User: The target is an OmpR/PhoB-type domain-containing protein from Sphingomonas: MASSAFFGERPGARWRPVIDCRTAIARRGALTLMDDPIEILRHGVPMGLSPTETALIALLVRRGRATQGEIAALFADVGSSAAHLSVNIFRIRRKFAAAGAPDPVEVLRGWGLRLRVEPDARGSTSLWIGGSGDIAAGMTR

The starting design is an 80-residue minibinder: DLKELLDYFLEVLESFTKEHPDESDDEDANELIAAAKSIRNGKSSSKELKYLLKILEEFADFNEKFRKLYKKIKKKVESQ

In silico complex, binder last:
């Protein structure tokens, strides 16, 4: 029985398994940033964030903190208004609270945002960046 | 002054729902809009004032207008 049997669909490379081959882009404490599709997991469970909310939390997972200017640039890139930061954070907080999670965002008034890092199951708050042979995409330096 | 602060808060909420029409049925956001409008028009219930106060505590960190609005609503709740 060749791979084409599972294909029923199409041969090719013809046969493309739909087994989840995603790898994590980054982890920090309890949060994992997945790629393709991009999403935030907490303790392995999807948080159900909107695209803008996901982009914002992803930035914070990668960098730990973000200035007002960095946030504004991010919002422009995803087609959202930086004027809506407060509403986006409000919605993020509601979704985390519904999952029993601590509030992931600290507002640094006049500067930007900082991630409140919830430890993972082993108590770690460390950042991990996925990458095959690259020095953490400049994250280290 | 209170009306101006509520108008600002409403502008932020309503412009968000316009920018994100797929999220316009957000019950929490719509409830906030309704409460803010009711209070602006002088037709608020005690429940609406207390609800708005609870939420404004979270918004107060984002800018001074939200902080001022929080304080004014707090005084209104405390005067009941």
């Amino acid at each position: 029985m060749a791979s084409s049997a599972f294909f029923g669909e199409r041969p090719g490379a013809r046969w493309r398994p739909v087994i989840d081959c995603r790898t994590a882009i980054a982890r920090r404490g309890a949060l994992t940033l997945m790629d393709d599709p991009i999403e935030i997991l907490r303790h392995g469970v999807p948080m159900g964030l909107s695209p803008t909310e996901t982009a914002l939390i992803a930035l914070l997972v990668r960098r730990g903190r973000a200035t007002q200017g960095e946030i504004a640039a991010l919002f422009a890139d995803v087609g959202s208004s930086a004027a809506h930061l407060s509403v986006n954070i409000f919605r993020i907080r509601r979704k985390f609270a519904a999952a029993g999670a601590p509030d992931p965002v600290e507002v640094l008034r006049g500067w930007g945002l900082r991630l409140r890092v919830e430890p993972d199951a082993r108590g770690s708050t460390s950042l991990w960046i996925g990458g095959s042979g690259d020095i953490a995409a400049g994250m280290t330096r | 002054d209170l009306k101006e602060l509520l108008d600002y808060f409403l502008e932020v909420l309503e412009s968000f729902t316009k920018e994100h029409p797929d999220e316009s049925d957000d019950e929490d956001a719509n409830e906030l809009i309704a409460a803010a409008k009711s209070i602006r028009n002088g037709k608020s219930s005690s429940k609406e004032l207390k609800y708005l106060l609870k939420i404004l505590e979270e918004f107060a960190d984002f800018n001074e207008k939200f902080r001022k609005l929080y304080k004014k609503i707090k005084k209104k709740v405390e005067s009941q």

How does it sit?

Reply: It lies along the target helix spanning L85 to R94. The binder's F16, F59 and F62 pack along this stretch, while its D28, L32 and I55 gather around target F90. Binder S15 and E19 hydrogen-bond to target H84, and E23, D26 and E58 form salt bridges with the target's R91 or R94. All structures and binding effects here are computed, not measured. Each candidate is compared with the template, the best design so far.

User: What does F to L at binder position 16 do?

Reply: Predicted binding is sharply reduced. F16, in the first helix, packs against target H84, V87 and R91, and its backbone hydrogen-bonds to H84. With leucine, no reliable pose emerges, suggesting that a smaller hydrophobic group cannot replace the flat ring.

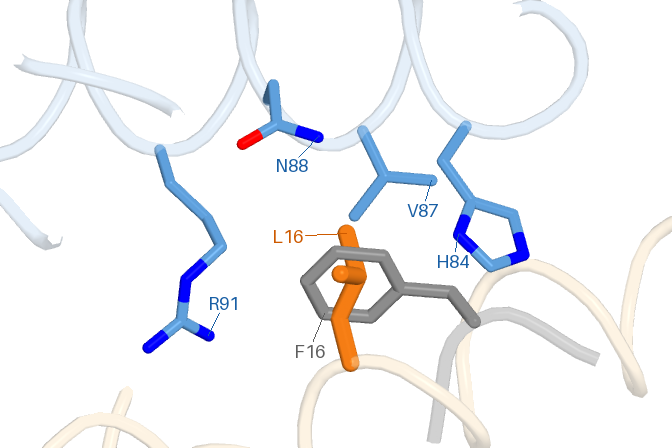
F to L at position 16, with the old side chain gray, the new one orange, and target H84, V87, N88 and R91 blue. These views use one predicted model apiece and draw its polar contacts as dashes; the text follows the consensus of the predictions, so the two can differ.

User: And F to T at position 62?

Reply: Predicted binding is essentially unchanged, so the template stays. F62, in the third helix, covers target L85, S86, I89 and V107. Threonine keeps only S86 and I89, but hydrogen-bonds to S86, while binder E58 and D61 engage target R93. These polar contacts may offset the lost packing.

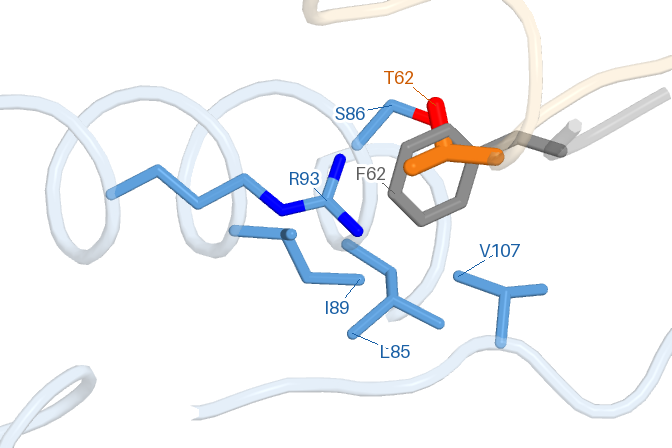
F to T at position 62, with target L85, S86, I89, R93 and V107.

User: How about E to R at position 58?

Reply: This is predicted to weaken binding greatly. E58 forms a salt bridge with target R94, whereas the arginine candidate has no dependable pose. Repulsion from the target's R93 and R94 is a likely cause.

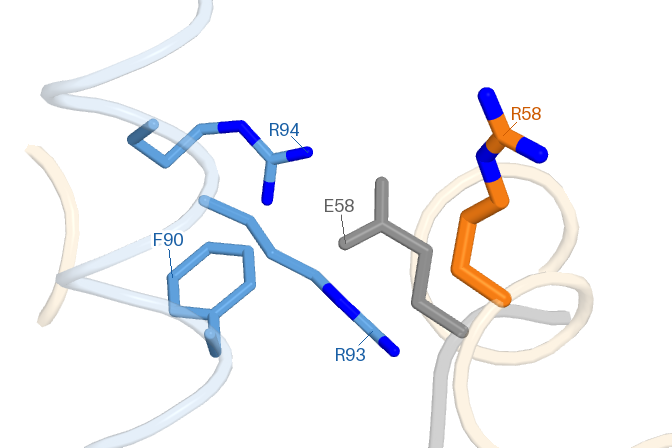
E to R at position 58, overlaid on the earlier pose, with target F90, R93 and R94.

User: L to E at position 32?

Reply: The candidate badly underperforms in silico. L32, in the second helix, rests against target F90, and with glutamate the complex cannot be modelled confidently. Burying a charge against that ring is probably costly.

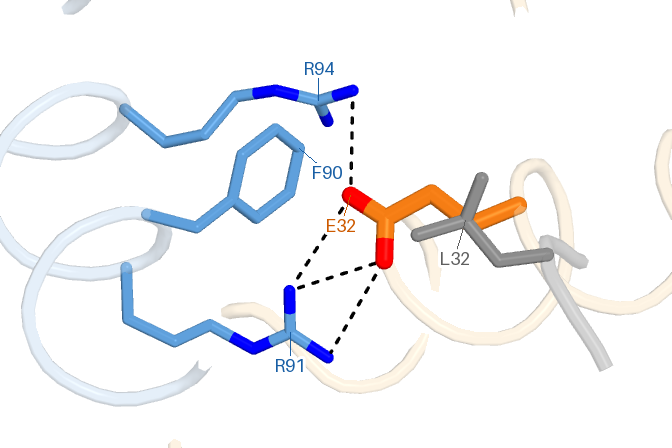
L to E at position 32, with target F90, R91 and R94.

User: What about F to Y at position 16?

Reply: It is predicted to bind much more weakly. Tyrosine retains the packing and hydrogen-bonds to target R91, but the backbone bond to H84 disappears, and binder F62 slips off target S86 and I89. Even an added hydroxyl seems to disturb the fit.

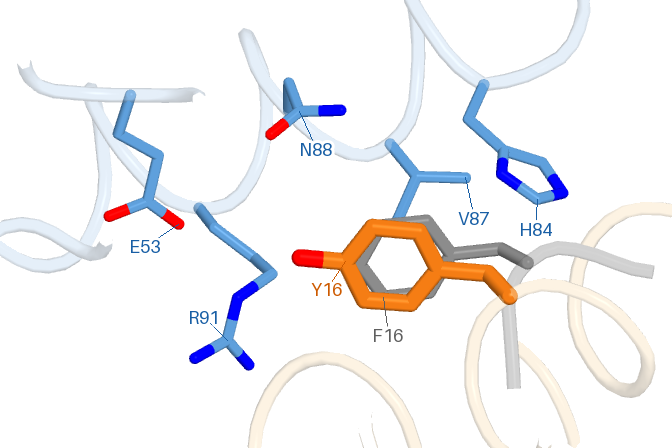
F to Y at position 16, with target E53, H84, V87, N88 and R91.

User: Suppose F to Q at position 16 comes with F to W at position 62?

Reply: Together they are predicted to diminish binding severely, and no credible pose remains. One edit removes the ring against target V87, and the other enlarges the ring beside I89. Position 16 is already known to be sensitive, so tryptophan cannot be judged separately.

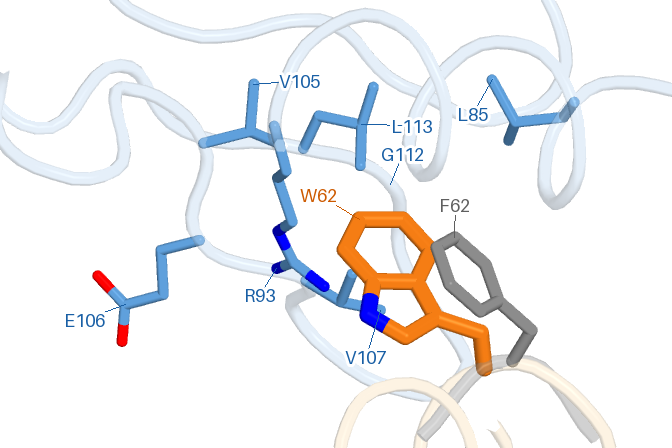
F to W at position 62, overlaid on the earlier pose, with target residues including L85, R93 and V107.

User: What happens with I to V at position 55?

Reply: Predicted binding is improved, and this candidate becomes the template. Both side chains pack against target F90 from the third helix, so the contacts do not explain the gain. Valine, one carbon smaller, may simply fit more comfortably.

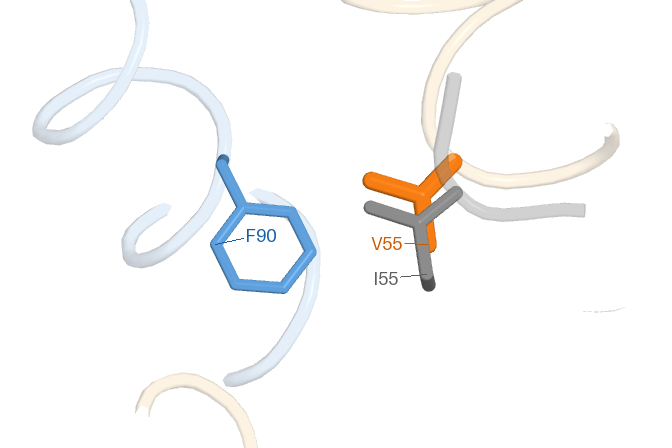
I to V at position 55, with target F90.

User: And S to D at position 15 with E to D at position 19?

Reply: Predicted binding is greatly reduced. In the template, both hydrogen-bond to target H84, and E19 also reaches the target's S80 and the backbone of S81. D15 only grazes H84, and the shorter D19 merely packs against it. The lost hydrogen bonds probably matter, though neither edit is isolated.

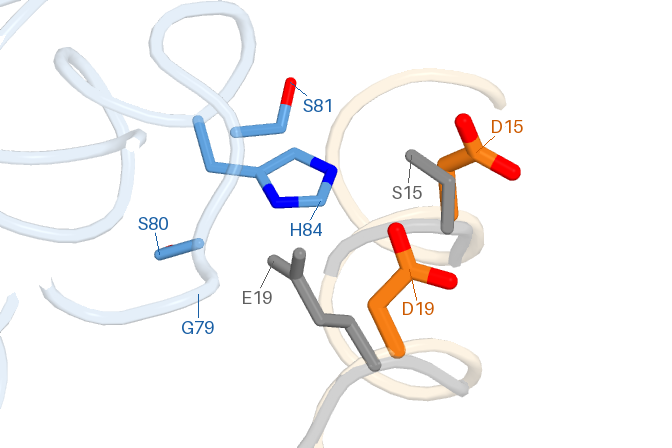
S to D at position 15 and E to D at position 19, with target G79, S80, S81 and H84.

User: V to N at position 12, plus R to W at position 67?

Reply: The pair is predicted to weaken binding considerably. V12 lightly brushes the target around A83 and V87, while N12 hydrogen-bonds to the A83 backbone. Tryptophan removes a like-charge pairing with target R109 but also most of the packing there, and binder E19 loses target S80 and S81. Either edit could be responsible.

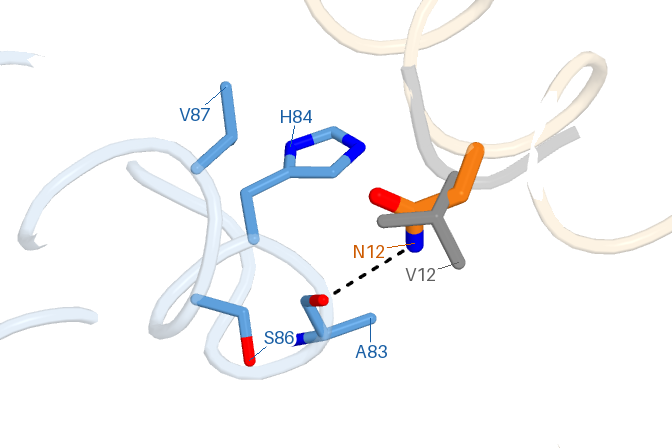
V to N at position 12, with target A83, H84, S86 and V87.

User: How does E to Q at position 23 fare?

Reply: Predicted binding holds about level, and the template stays. This loop glutamate forms a salt bridge with target R91 but lies near the target's acidic E53. Glutamine makes only faint contact, so losing the attraction and the repulsion may roughly cancel.

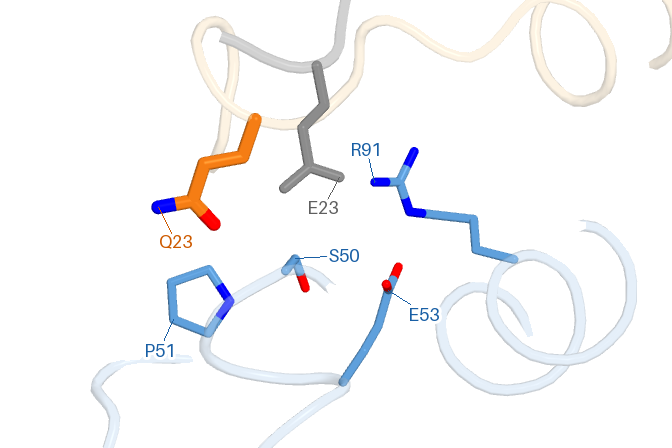
E to Q at position 23, with target S50, P51, E53 and R91.

User: Y to F at position 51?

Reply: It underperforms in silico. Neither ring touches the target consistently, though binder L13 loses its packing on target V87. The contacts offer no direct explanation; perhaps the hydroxyl supports the binder's own structure.

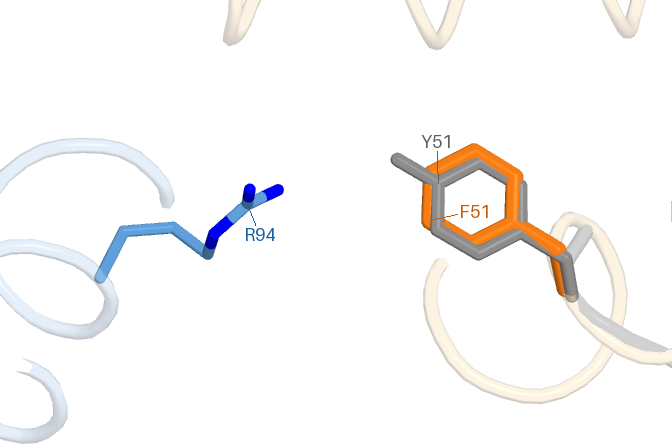
Y to F at position 51, with target R94.

User: What about E to T at position 19 with R to N at position 67?

Reply: This candidate is predicted to bind far more weakly. Threonine gives up the hydrogen bonds to target S81 and H84, and asparagine leaves R109. The binder's L13 and F59 also lose target V87. Reach at position 19 may matter, but the two effects cannot be separated.

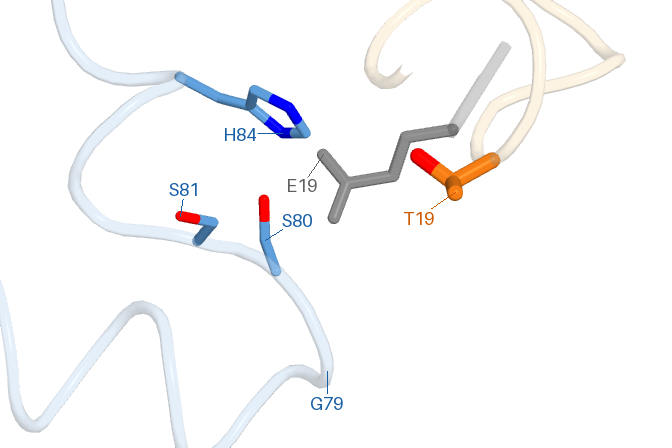
E to T at position 19, with target G79, S80, S81 and H84.

User: And F to M at position 59?

Reply: That edit is predicted to diminish binding strongly. Methionine touches the same target residues, S86, V87 and F90, and adds a backbone hydrogen bond to S86, while binder D28 loses target F90. A flexible chain probably fills this central spot less well than a rigid ring.

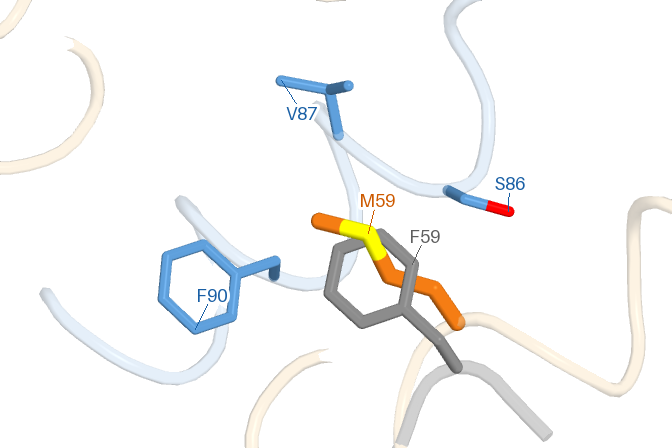
F to M at position 59, with target S86, V87 and F90.

User: F to I at position 16, together with D to H at position 26?

Reply: Predicted binding is drastically reduced, with no trustworthy pose. The edits remove both the F16 ring and the salt bridge from loop residue D26 to target R91. The ring's loss could suffice, so this says little about histidine.

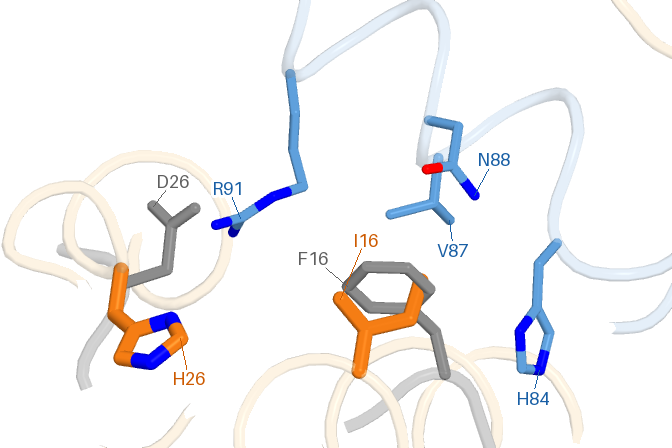
F to I at position 16 and D to H at position 26, with target H84, V87, N88 and R91.

User: What does D to Y at position 28 do?

Reply: It underperforms by a wide margin in silico. D28 lies against target F90 and R94, whereas tyrosine contacts V87 and F90. The binder shifts, and its L13 and E19 lose contacts, suggesting that the bulky ring forces a poorer arrangement.

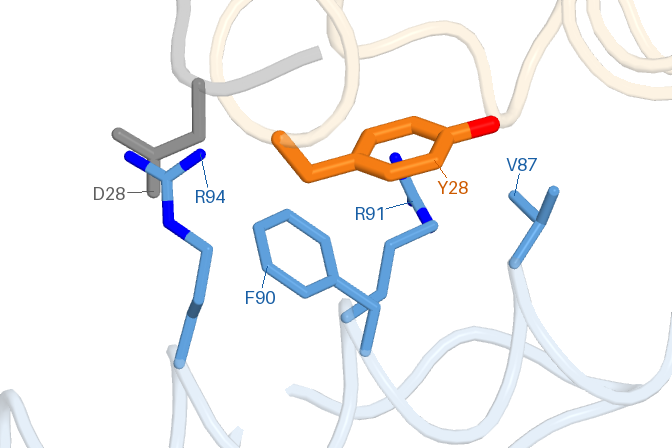
D to Y at position 28, with target V87, F90, R91 and R94.

User: E to V at position 23?

Reply: Valine is predicted to weaken binding sharply and leaves the pose uncertain. Glutamine is tolerated without the salt bridge to target R91, so charge alone is an unlikely explanation. A branched, hydrophobic side chain may suit this loop poorly.

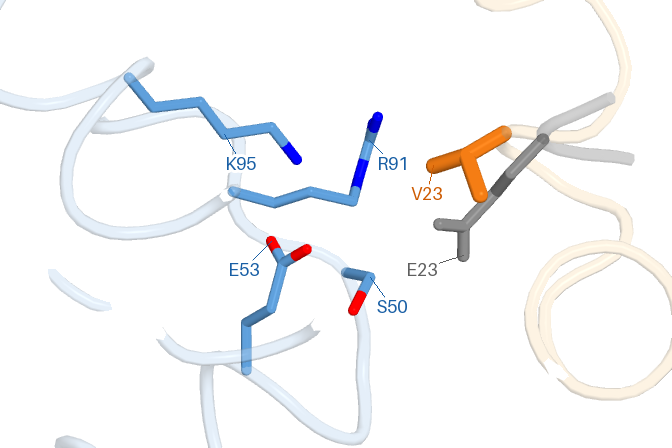
E to V at position 23, with target S50, E53, R91 and K95.

User: How about D to L at position 26 with D to E at position 61?

Reply: The combination is predicted to boost binding, and both edits enter the template. Leucine gives up the salt bridge to target R91, but binder D28 takes it over and D25 gains a backbone hydrogen bond there. The longer E61 keeps its packing on target V107 and switches its salt bridge from R109 to R93. This rearrangement may explain the gain, though neither edit can be credited alone.

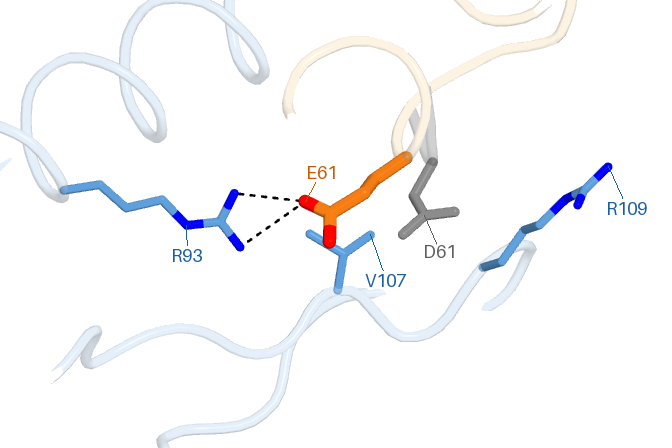
D to E at position 61, with target R93, V107 and R109.

User: And E to S at position 58?

Reply: Predicted binding is about the same, so the template keeps E58. Its salt bridges to target R93 and R94 give way to serine's hydrogen bond with R93. Given the arginine result, avoiding positive charge here seems more important than supplying negative charge.

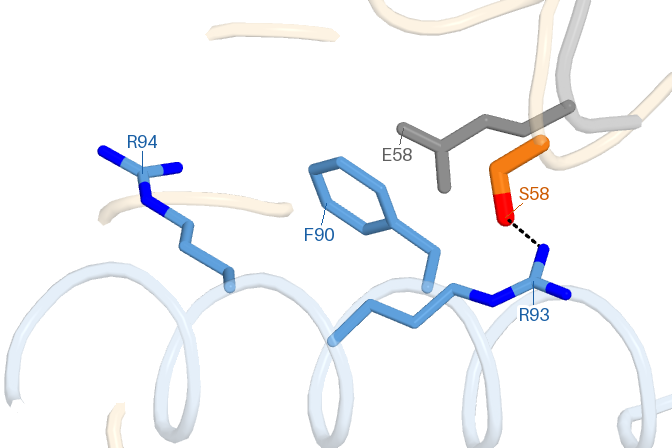
E to S at position 58, with target F90, R93 and R94.

User: E to D at position 78?

Reply: Predicted binding is effectively unchanged, and the edit is not kept. Neither acid, in the fourth helix, makes lasting contact with the target, although binder E19 gains a hydrogen bond to target S80.

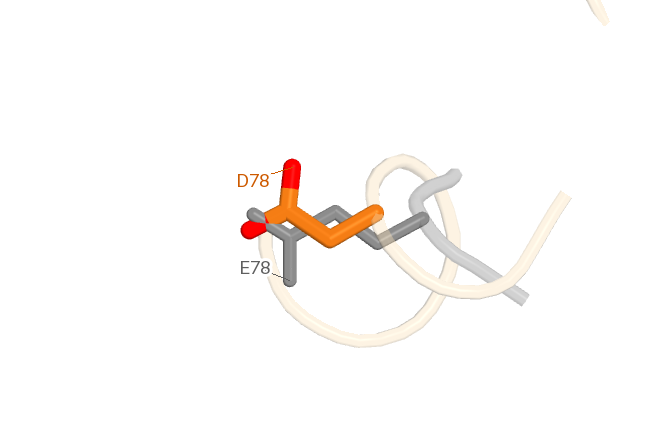
E to D at position 78, with no target residue close enough to draw.

User: Which design is best overall?

Reply: The template carrying V55, L26 and E61 has a confidently modelled interface and is predicted to bind much more tightly than the starting design. Its sequence is: DLKELLDYFLEVLESFTKEHPDESDLEDANELIAAAKSIRNGKSSSKELKYLLKVLEEFAEFNEKFRKLYKKIKKKVESQ

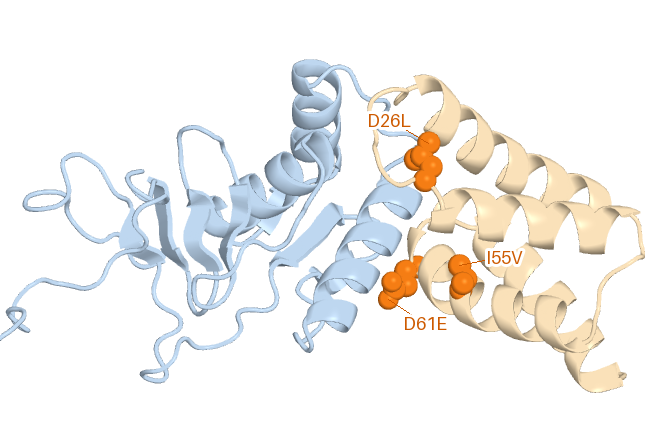
The final complex, with the target pale blue, the binder pale orange and side chains that differ from the start as orange spheres.

User: What does this target want from a binder?

Reply: The predictions favor phenylalanines at binder positions 16 and 59 around target V87, with L32 and a compact V55 against target F90. Around that core, they favor S15 and a long E19 hydrogen-bonding to target H84, and acids at 28 and 61 facing the target's R91 and R93, modelled alongside L26. Position 23 accepts glutamate or glutamine, 58 glutamate or serine, and 62 phenylalanine or threonine. The predictions argue against replacing F16, F59 or Y51, and against an acid at 32, a bulky ring at 28, valine at 23 or positive charge at 58.